Q: What are the target and the starting binder?

A: The target is a DUF2384 domain-containing protein from Flammeovirga, possibly just one domain of it: MIIESEFKIRSRKKNVYSFEDIGIHWENDFDIVNIINESTAPITIVEYIIKLYNFSTKDYDKFFNIKYTTYKDRKNKNEKANHHILSNAIALKEIYDLGLSTFGDKDKFMHWLGKKNIAMGGTSPKDILHTDSGRNIVLETLHRIEYGMFA

The starting design is a helical minibinder of 92 residues: SEHMYRARNVDTDQVERILKRYEGDPRYREAVRRVREALARYREAIDGDDDEDIAKAFAALVNALLDLDLAIDKGGDEDEELSELLSILLMM

Predicted structure:
């Protein structure tokens, strides 16, 4: 049982994640499964993530397997995000929110994200964000950093 | 635990060497000052036996070092020793 004050670093007893513009939020893996299976999230969730990270137009393809011109066409048609896109966006949002929480500052988080790391074979956390395995590694690293800062 | 071992064993002489490289540069004066404050507090904490106090002082020192690294980067410079130290300290 977690004492209510143990996680008082500006958040509650546990993290709640959301896409603010479309009213989707989650706390756990079951929420994520329900969102993926039941949500009709708009394709604009892609652009939301790209802007959040200050990524470029080529990163649409890198992170979501959608060329920017194709994205614009799908956006103009009001298309929905498929399950793969939604799953990636959720993972990237969790990493972003945890990174801000861990470092307390966007500039510090973004700096860490771009810094080469010997334990990651000389790559940066940013360099591996486009893969499922890489996102899991980054997420676990952020959790360990946050745990060590408040343990 | 492995984290507490790392938190107790920061190479403070290395931190001091890094600080000496930048203490004469007005661009980094505030960041250097914050690291020195956190370093002094860290040294006090590791003389004690309170793991929570040590962990808090360690976190403050790491945050201050990251602020310095960010300032150096914004100044158009790089410090490989500081980058490697931070990789070790934030590396988990």
């Amino acid at each position: 049982m977690i004492i209510e004050s143990e996680f008082k670093i500006r958040s509650r007893k546990k993290n709640v994640y959301s896409f603010e513009d479309i009213g989707i939020h989650w706390e756990n893996d079951f929420d994520i499964v329900n969102i993926i299976n039941e949500s009709t999230a708009p394709i604009t969730i892609v652009e939301y993530i790209i802007k959040l990270y200050n990524f470029s137009t080529k990163d649409y393809d890198k992170f979501f397997n959608i060329k920017y011109t194709t994205y614009k066409d799908r956006k103009n048609k009001n298309e929905k995000a498929n399950h793969h896109i939604l799953s990636n966006a959720i993972a990237l949002k969790e990493i972003y929110d945890l990174g801000l929480s861990t470092f307390g500052d966007k500039d510090k988080f973004m700096h860490w994200l771009g810094k080469k790391n010997i334990a990651m074979g000389g790559t940066s956390p940013k360099d591996i964000l486009h893969t499922d395995s890489g996102r899991n590694i980054v997420l676990e690293t952020l959790h360990r950093i946050e745990y060590g800062m408040f343990a | 635990s492995e984290h507490m071992y790392r938190a107790r064993n920061v190479d403070t002489d290395q931190v001091e060497r890094i600080l000496k490289r930048y203490e004469g540069d007005p661009r980094y004066r505030e960041a250097v000052r914050r690291v020195r404050e956190a370093l002094a507090r860290y040294r006090e904490a590791i003389d004690g036996d309170d793991d929570e106090d040590i962990a808090k002082a360690f976190a403050a020192l790491v945050n201050a070092l990251l602020d310095l690294d960010l300032a150096i980067d914004k100044g158009g410079d790089e410090d490989e020793e500081l980058s490697e130290l931070l990789s070790i300290l934030l590396m988990m």

Q: Where do they meet?

A: Mainly along the binder's fourth and fifth helices. These face a hydrophobic patch on the target, made of Phe103, Ile145 and Met149, and a polar stretch including Asp107, Lys108, His111 and Lys115. All structures and outcomes here are computed, not measured. Each step edits the parent, meaning the best binder so far.

Q: Is predicted binding impaired by Asp73→Glu/Met92→Ile?

A: Yes, it is predicted to be impaired. Asp73 rests against the target's His111, while Met92, at the binder's tip, only grazes the target's Arg144. Both edits are chemically mild, yet the variant has no reliable pose, and the old contacts don't explain why.

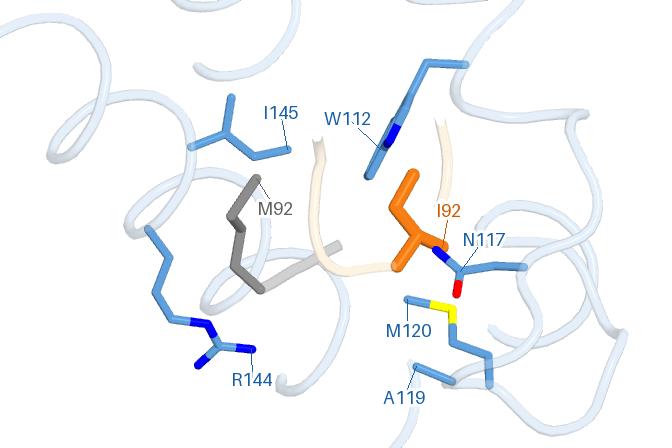
Met92→Ile overlaid on the parent's pose near the target's Asn117, Arg144 and Ile145, with the old side chain gray, the new one orange and target residues blue. These views use one predicted model apiece and draw its polar contacts as dashes; the text goes by what most predictions agree on, which may be fewer bonds.

Q: Is Leu66→Lys/Leu70→Ser expected to bind less well than the parent?

A: Yes, far weaker binding is predicted, with no dependable pose. In the fourth helix, Leu66 lies against the target's Phe103 and Lys108, and Leu70 against its Asp107 and His111. Lysine would bring a positive charge beside Lys108, and serine offers little nonpolar surface, so either could undo the packing.

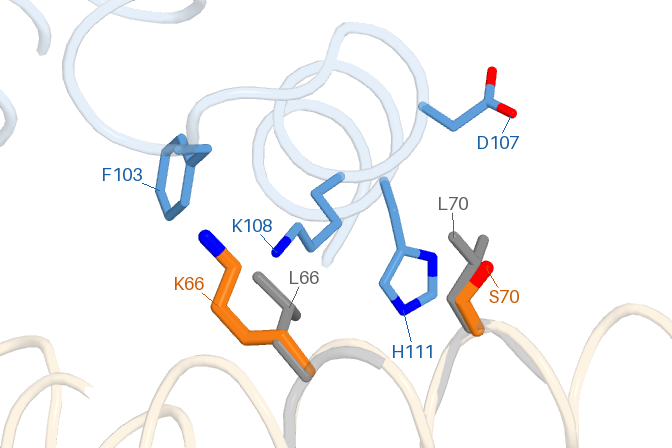
Leu66→Lys/Leu70→Ser overlaid on the parent's pose, with the target's Phe103, Asp107, Lys108 and His111.

Q: Where does Leu70→Thr/Lys74→Glu land relative to the parent?

A: Far below it in the predictions, without a convincing placement. Threonine is smaller and more polar than leucine. Lys74 forms a salt bridge with the target's Asp107, and glutamate would plausibly turn that attraction into repulsion.

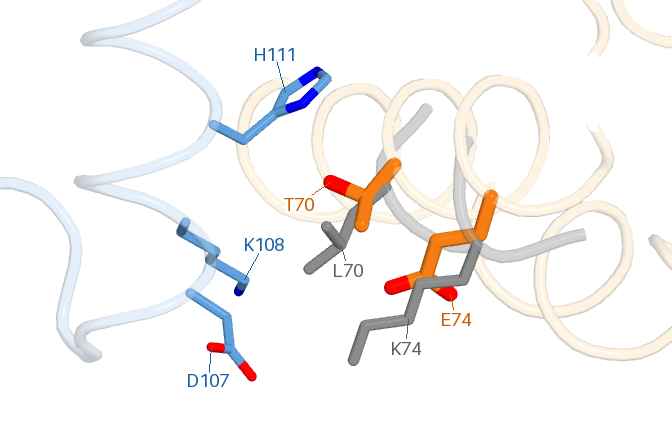
Leu70→Thr/Lys74→Glu beside the target's Asp107, Lys108 and His111.

Q: Does Asp67→Pro/Asp73→Asn/Lys74→Met/Ser87→Ala impair modelled binding?

A: Yes, severely, the modelling suggests, and no clear pose emerges. The edits remove the charges that pair Asp67 with the target's Lys108 and Lys74 with its Asp107, and proline may also distort the fourth helix. Asp73's contact with the target's His111 and Ser87's faint touch on a target loop could change too, so no single edit can be blamed.

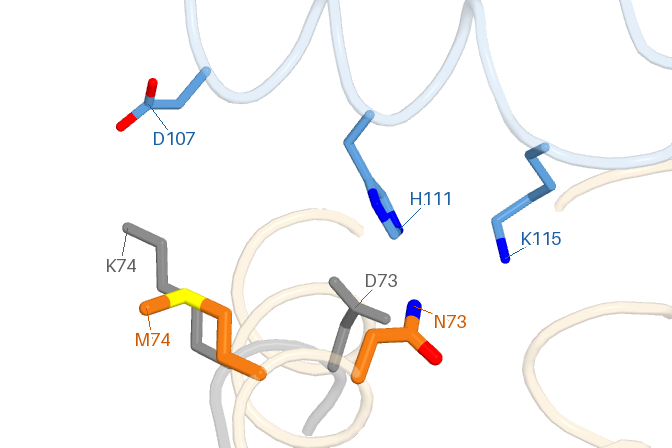
Asp73→Asn/Lys74→Met overlaid on the parent's pose, with the target's Asp107, His111 and Lys115.

Q: Is weaker binding predicted for Ala59→Glu/Asp69→Leu/Leu70→Asn/Leu90→Met?

A: Yes, much weaker binding is expected, and the placement is uncertain. Asp69 hydrogen-bonds to the target's His111 and pairs with its Lys115, and leucine can do neither. Ala59, against the target's Met149, becomes charged, while position 70 turns polar. Leu90, on the target's Ile145, gets the gentlest change.

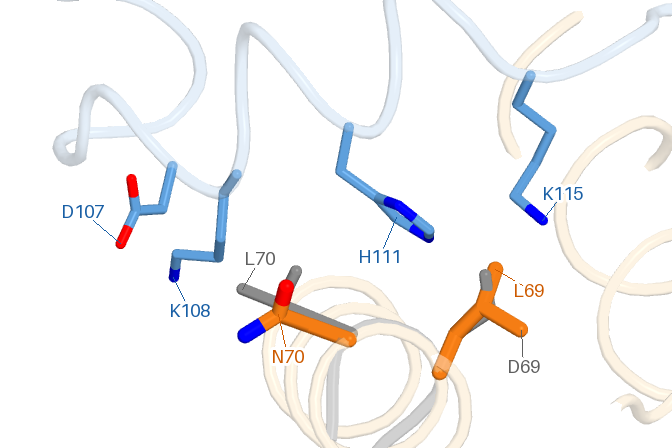
Leu70→Asn/Asp69→Leu overlaid on the parent's pose, with the target's Asp107, Lys108, His111 and Lys115.

Q: How does Leu70→Ile/Ser87→Gln compare with the parent?

A: It is predicted to bind better, and becomes the new parent. Ser87, in the fifth helix, only brushes the target loop from Lys116 to Ile118. The longer glutamine hydrogen-bonds to the backbone of Lys116 and Ile118 and rests on Ile118, a plausible gain since loops often leave backbone groups available. Ile70 stays hydrophobic, keeping the target's His111 and trading Asp107 for Lys108. The binder's Asn63 also meets Lys108, while its Lys74 salt bridge and Ala59 packing drop away.

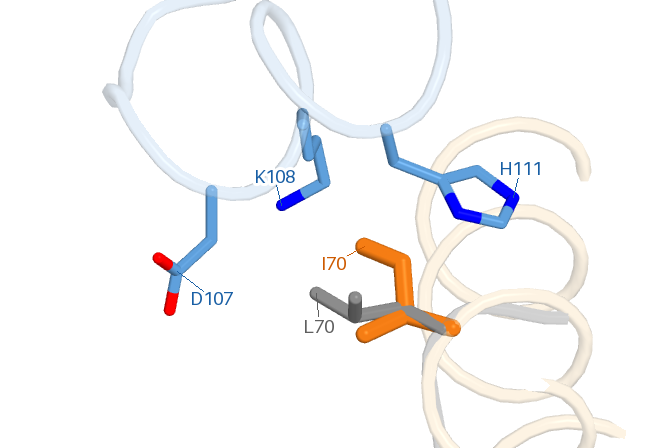
Leu70→Ile among the target's Asp107, Lys108 and His111.

Q: Is computed binding impaired by Ala55→Val/Asn63→Gln/Gln87→Met/Leu90→Gln?

A: Yes, a large loss is predicted, with no trustworthy pose. Methionine cannot reproduce Gln87's hydrogen bonds, and glutamine at 90 puts a polar group where leucine now meets the target's Phe103, Ile145 and Met149. These seem likelier causes than lengthening Asn63 beside the target's Lys108 or enlarging Ala55, which has no regular partner.

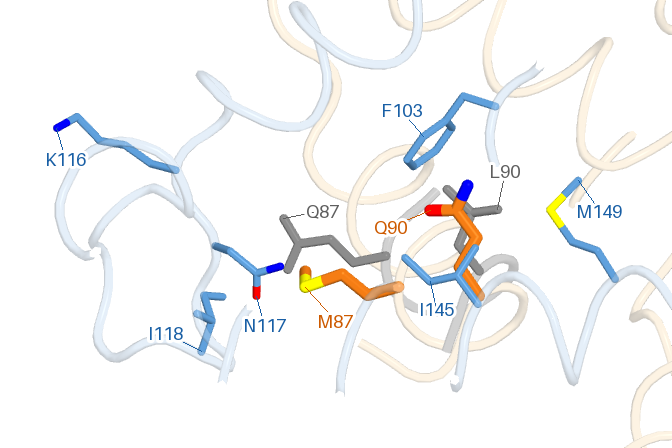
Leu90→Gln/Gln87→Met with the target's Phe103, Ile145, Met149 and Lys116 to Ile118.

Q: Would Lys56→Arg/Ile70→Phe be expected to bind less well?

A: Yes, weaker binding is predicted. Position 56 makes no lasting contact either way. Phe70 adds the target's Asp107 to Lys108 and His111, but the binder shifts. Its Asn63 and Leu66 leave Lys108 for the target's Ile145, and its Val62 loses the target's Met149. The ring may be too bulky for the parent's arrangement.

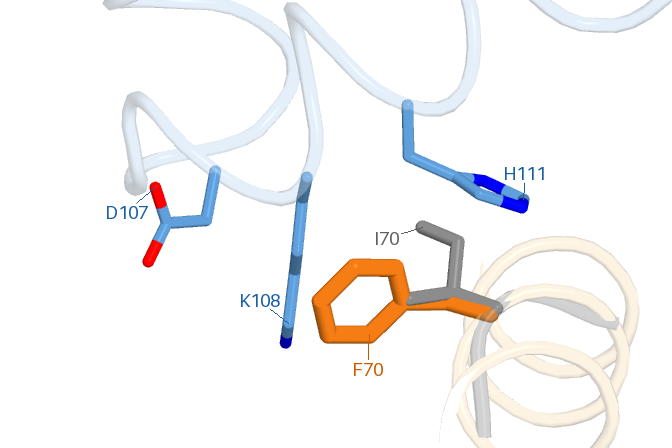
Ile70→Phe with the target's Asp107, Lys108 and His111, the parent overlaid on the variant's pose.

Q: Where does Phe58→Tyr/Gln87→Arg land?

A: Below the parent in predicted binding. Tyr58 sits on the target's Met149, which phenylalanine only skims. Arg87, however, merely leans on the target's Asn117, and the hydrogen bonds to the loop backbone are gone. That is the likelier cost.

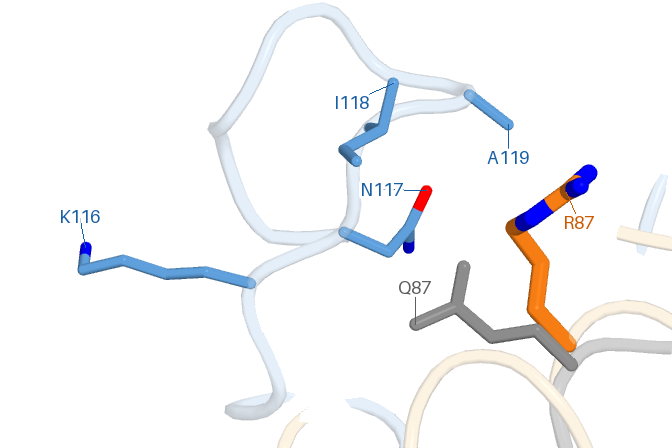
Gln87→Arg beside the target's Lys116, Asn117, Ile118 and Ala119.

Q: Does modelled binding suffer with Arg6→Leu/Lys56→Ala?

A: No, it is predicted to be preserved, and the parent stays. Arg6, in the first helix, only just reaches the target's Gly148, and Leu6, Lys56 and Ala56 have no consistent partner. These positions appear to contribute little.

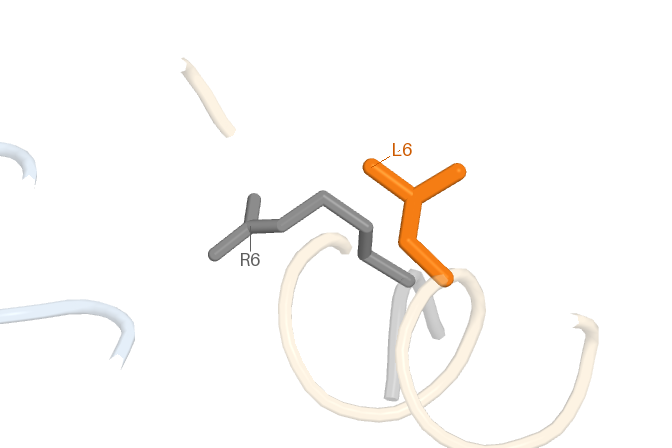
Arg6→Leu, with the parent overlaid on the variant's pose and no target residue near enough to draw.

Q: Is His3→Ile/Glu52→Ile/Ala55→Glu/Ser83→Leu expected to bind less well than the parent?

A: Yes, weaker binding is expected. Ser83 hydrogen-bonds to the target's Lys115, whereas leucine only lies against it, which may be the cost. Ile3 adds the target's Tyr147 to histidine's contact with Gly148, Glu55 grazes its Ile9 and Met149, and position 52 stays clear. The binder's Asp73 even gains a salt bridge to Lys115, but the additions don't compensate.

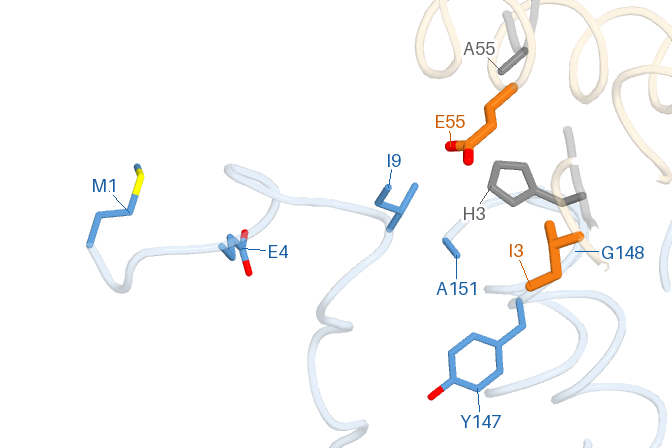
His3→Ile/Ala55→Glu near the target's Ile9, Tyr147 and Gly148.

Q: Where does His3→Tyr/Glu52→Phe rank against the parent?

A: Below it, by prediction. Tyr3 keeps the target's Gly148 and adds both packing and a backbone hydrogen bond with its Met149. The binder's Val62 loses Met149, though, so one contact may come at another's expense. Phe52 finds no stable partner.

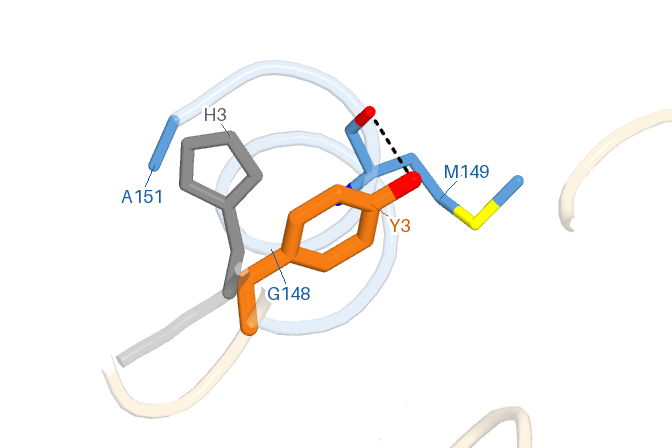
His3→Tyr beside the target's Gly148, Met149 and Ala151.

Q: Is predicted binding impaired by Leu66→Phe/Gln87→Ser?

A: Yes, the modelled binding is impaired. Phe66 keeps the target's Phe103 and Lys108 and also reaches His111 and Trp112, while the binder's Asn63 leaves Lys108. Returning to serine at 87 gives up the loop hydrogen bonds. That alone might account for the decline, so the ring's own effect is unclear.

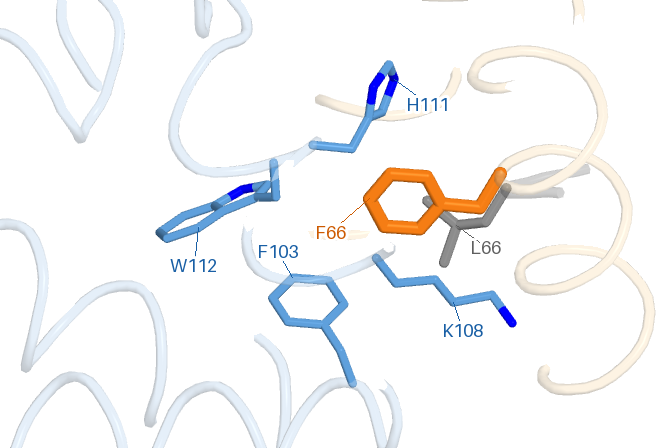
Leu66→Phe among the target's Phe103, Lys108, His111 and Trp112.

Q: Would weaker binding be expected from Asp69→Tyr/Gln87→Pro?

A: Yes, far weaker binding is predicted, with no settled pose. Two polar anchors are replaced: Asp69, bonded to the target's His111, and Gln87, bonded to its loop. Tyrosine is much larger than aspartate and uncharged, and proline may kink the fifth helix.

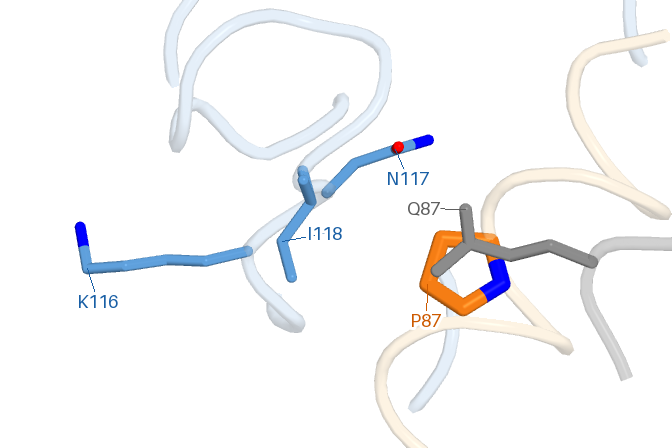
Gln87→Pro beside the target's Lys116, Asn117 and Ile118.

Q: Where does Glu44→Ala/Asn63→Ala/Leu66→Met/Met91→Leu land?

A: Above the parent in predicted binding, so all four edits carry forward. Met66 keeps leucine's partners, the target's Phe103 and Lys108, and its flexible chain may fit them better. Ala63 eases away from Lys108, and the binder's Ile70 picks up the target's Asp107. Position 91 moves from skimming the target's Arg144 to skimming Asn117, Ala119 and Thr141, while 44 stays out of contact. These small changes don't reveal which edit helps.

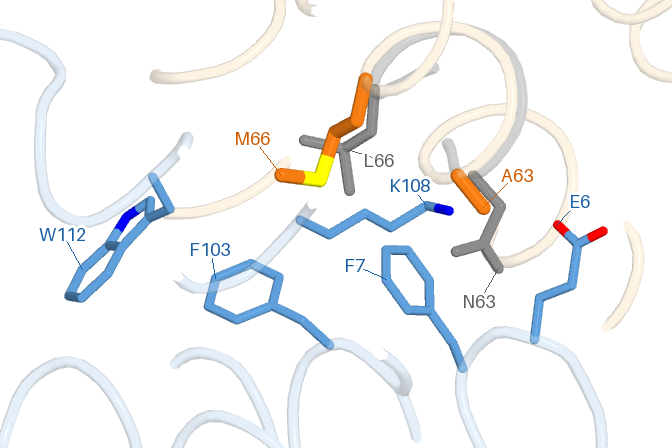
Leu66→Met/Asn63→Ala near the target's Phe7, Phe103, Lys108 and Trp112.

Q: Does Phe58→Tyr/Ala59→Val impair computed binding?

A: No, it is predicted to hold about level, and the parent is retained. Both rings at 58 rest on the target's Met149. Val59 meets the target's Phe7, Met149 and Phe150, where alanine hardly reaches Met149, yet the pair brings no net gain. Tolerance of Tyr58 here also hints that Arg87 caused the earlier decline.

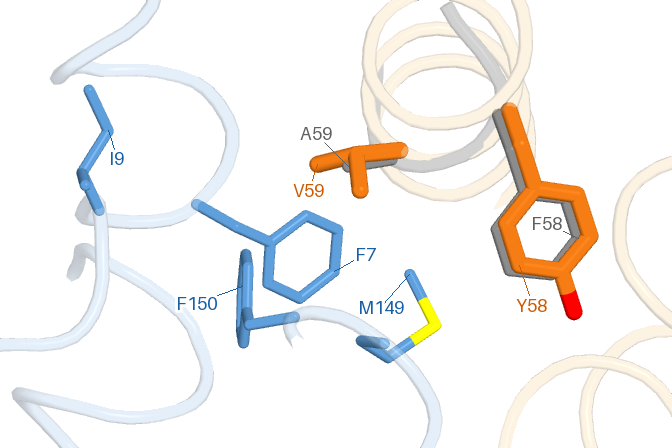
Ala59→Val/Phe58→Tyr with the target's Phe7, Ile9, Met149 and Phe150.

Q: Is Val62→Ile/Leu90→Phe predicted to bind less well?

A: Yes, weaker binding is expected. Ile62 contacts the target's Met149 as valine does, and Phe90 adds Met149 to leucine's Phe103 and Ile145. Two larger side chains may crowd this patch, although the contacts themselves show no loss.

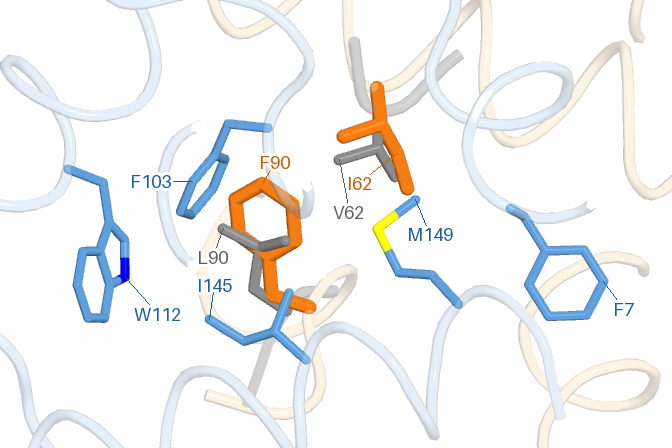
Leu90→Phe/Val62→Ile among the target's Phe103, Trp112, Ile145 and Met149.

Q: Where does Phe58→Leu/Leu91→Tyr land relative to the parent?

A: Above it in the predictions, and both edits are kept. Leu91 makes only glancing contact, whereas Tyr91 lies against the target's Asn117, Thr141 and Ile145 and hydrogen-bonds to Trp112 and Asn117. A ring tipped with a hydroxyl seems well suited to this partly polar spot. Leu58 holds on to the target's Met149 and the binder's Ala59 gains Phe150, so the credit may be shared.

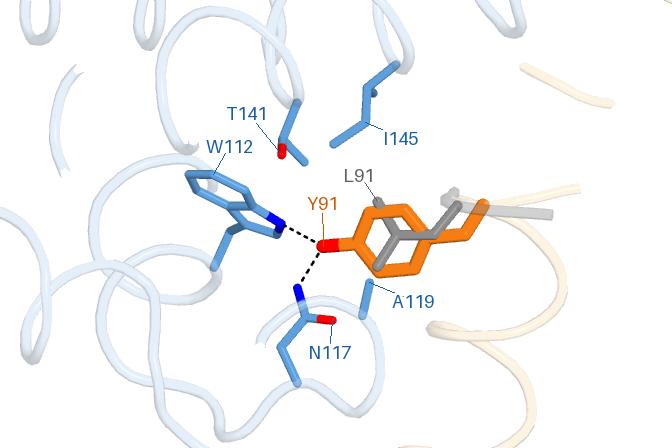
Leu91→Tyr among the target's Trp112, Asn117, Ala119, Thr141 and Ile145.

Q: Which design is best overall?

A: That one, which is predicted to bind far better than the start, with a confidently modelled interface. It carries Glu44→Ala/Phe58→Leu/Asn63→Ala/Leu66→Met/Leu70→Ile/Ser87→Gln/Met91→Tyr, and its sequence is: SEHMYRARNVDTDQVERILKRYEGDPRYREAVRRVREALARYRAAIDGDDDEDIAKALAALVAALMDLDIAIDKGGDEDEELSELLQILLYM

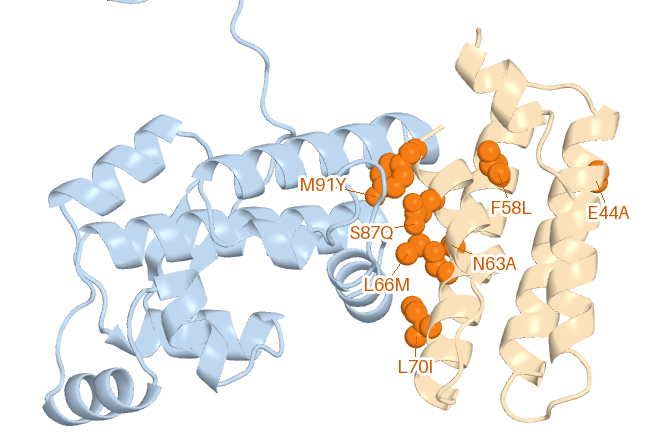
The whole final complex, with the target pale blue, the binder pale orange and side chains that differ from the start as orange spheres.

Q: What does this target want from a binder?

A: The predictions favor moderately sized hydrophobic side chains along the fourth helix: Leu58, Ala59 and Val62 over the target's Met149, Met66 against its Phe103 and Lys108, and Ile70 against its Asp107, Lys108 and His111. Beside these they favor acids, with Asp67 pairing with the target's Lys108 and Asp69 with its His111 and Lys115.

On the fifth helix, they favor keeping leucine at 90 and using hydrogen-bonding side chains around it: Ser83 for the target's Lys115, Gln87 for the backbone of Lys116 and Ile118, and Tyr91 for Trp112 and Asn117. In the first helix, His3 bonds to the backbone of the target's Gly148.

Q: And what should be avoided?

A: The predictions disfavor variants with polar or charged side chains at 66, 70 or 90, phenylalanine at those same positions, proline in the contact helices, or replacements for Asp69 or Gln87. Every edit comes with others, so these are patterns rather than isolated effects. Several variants add contacts and still fall behind, which suggests that fit matters more than touching more of the target.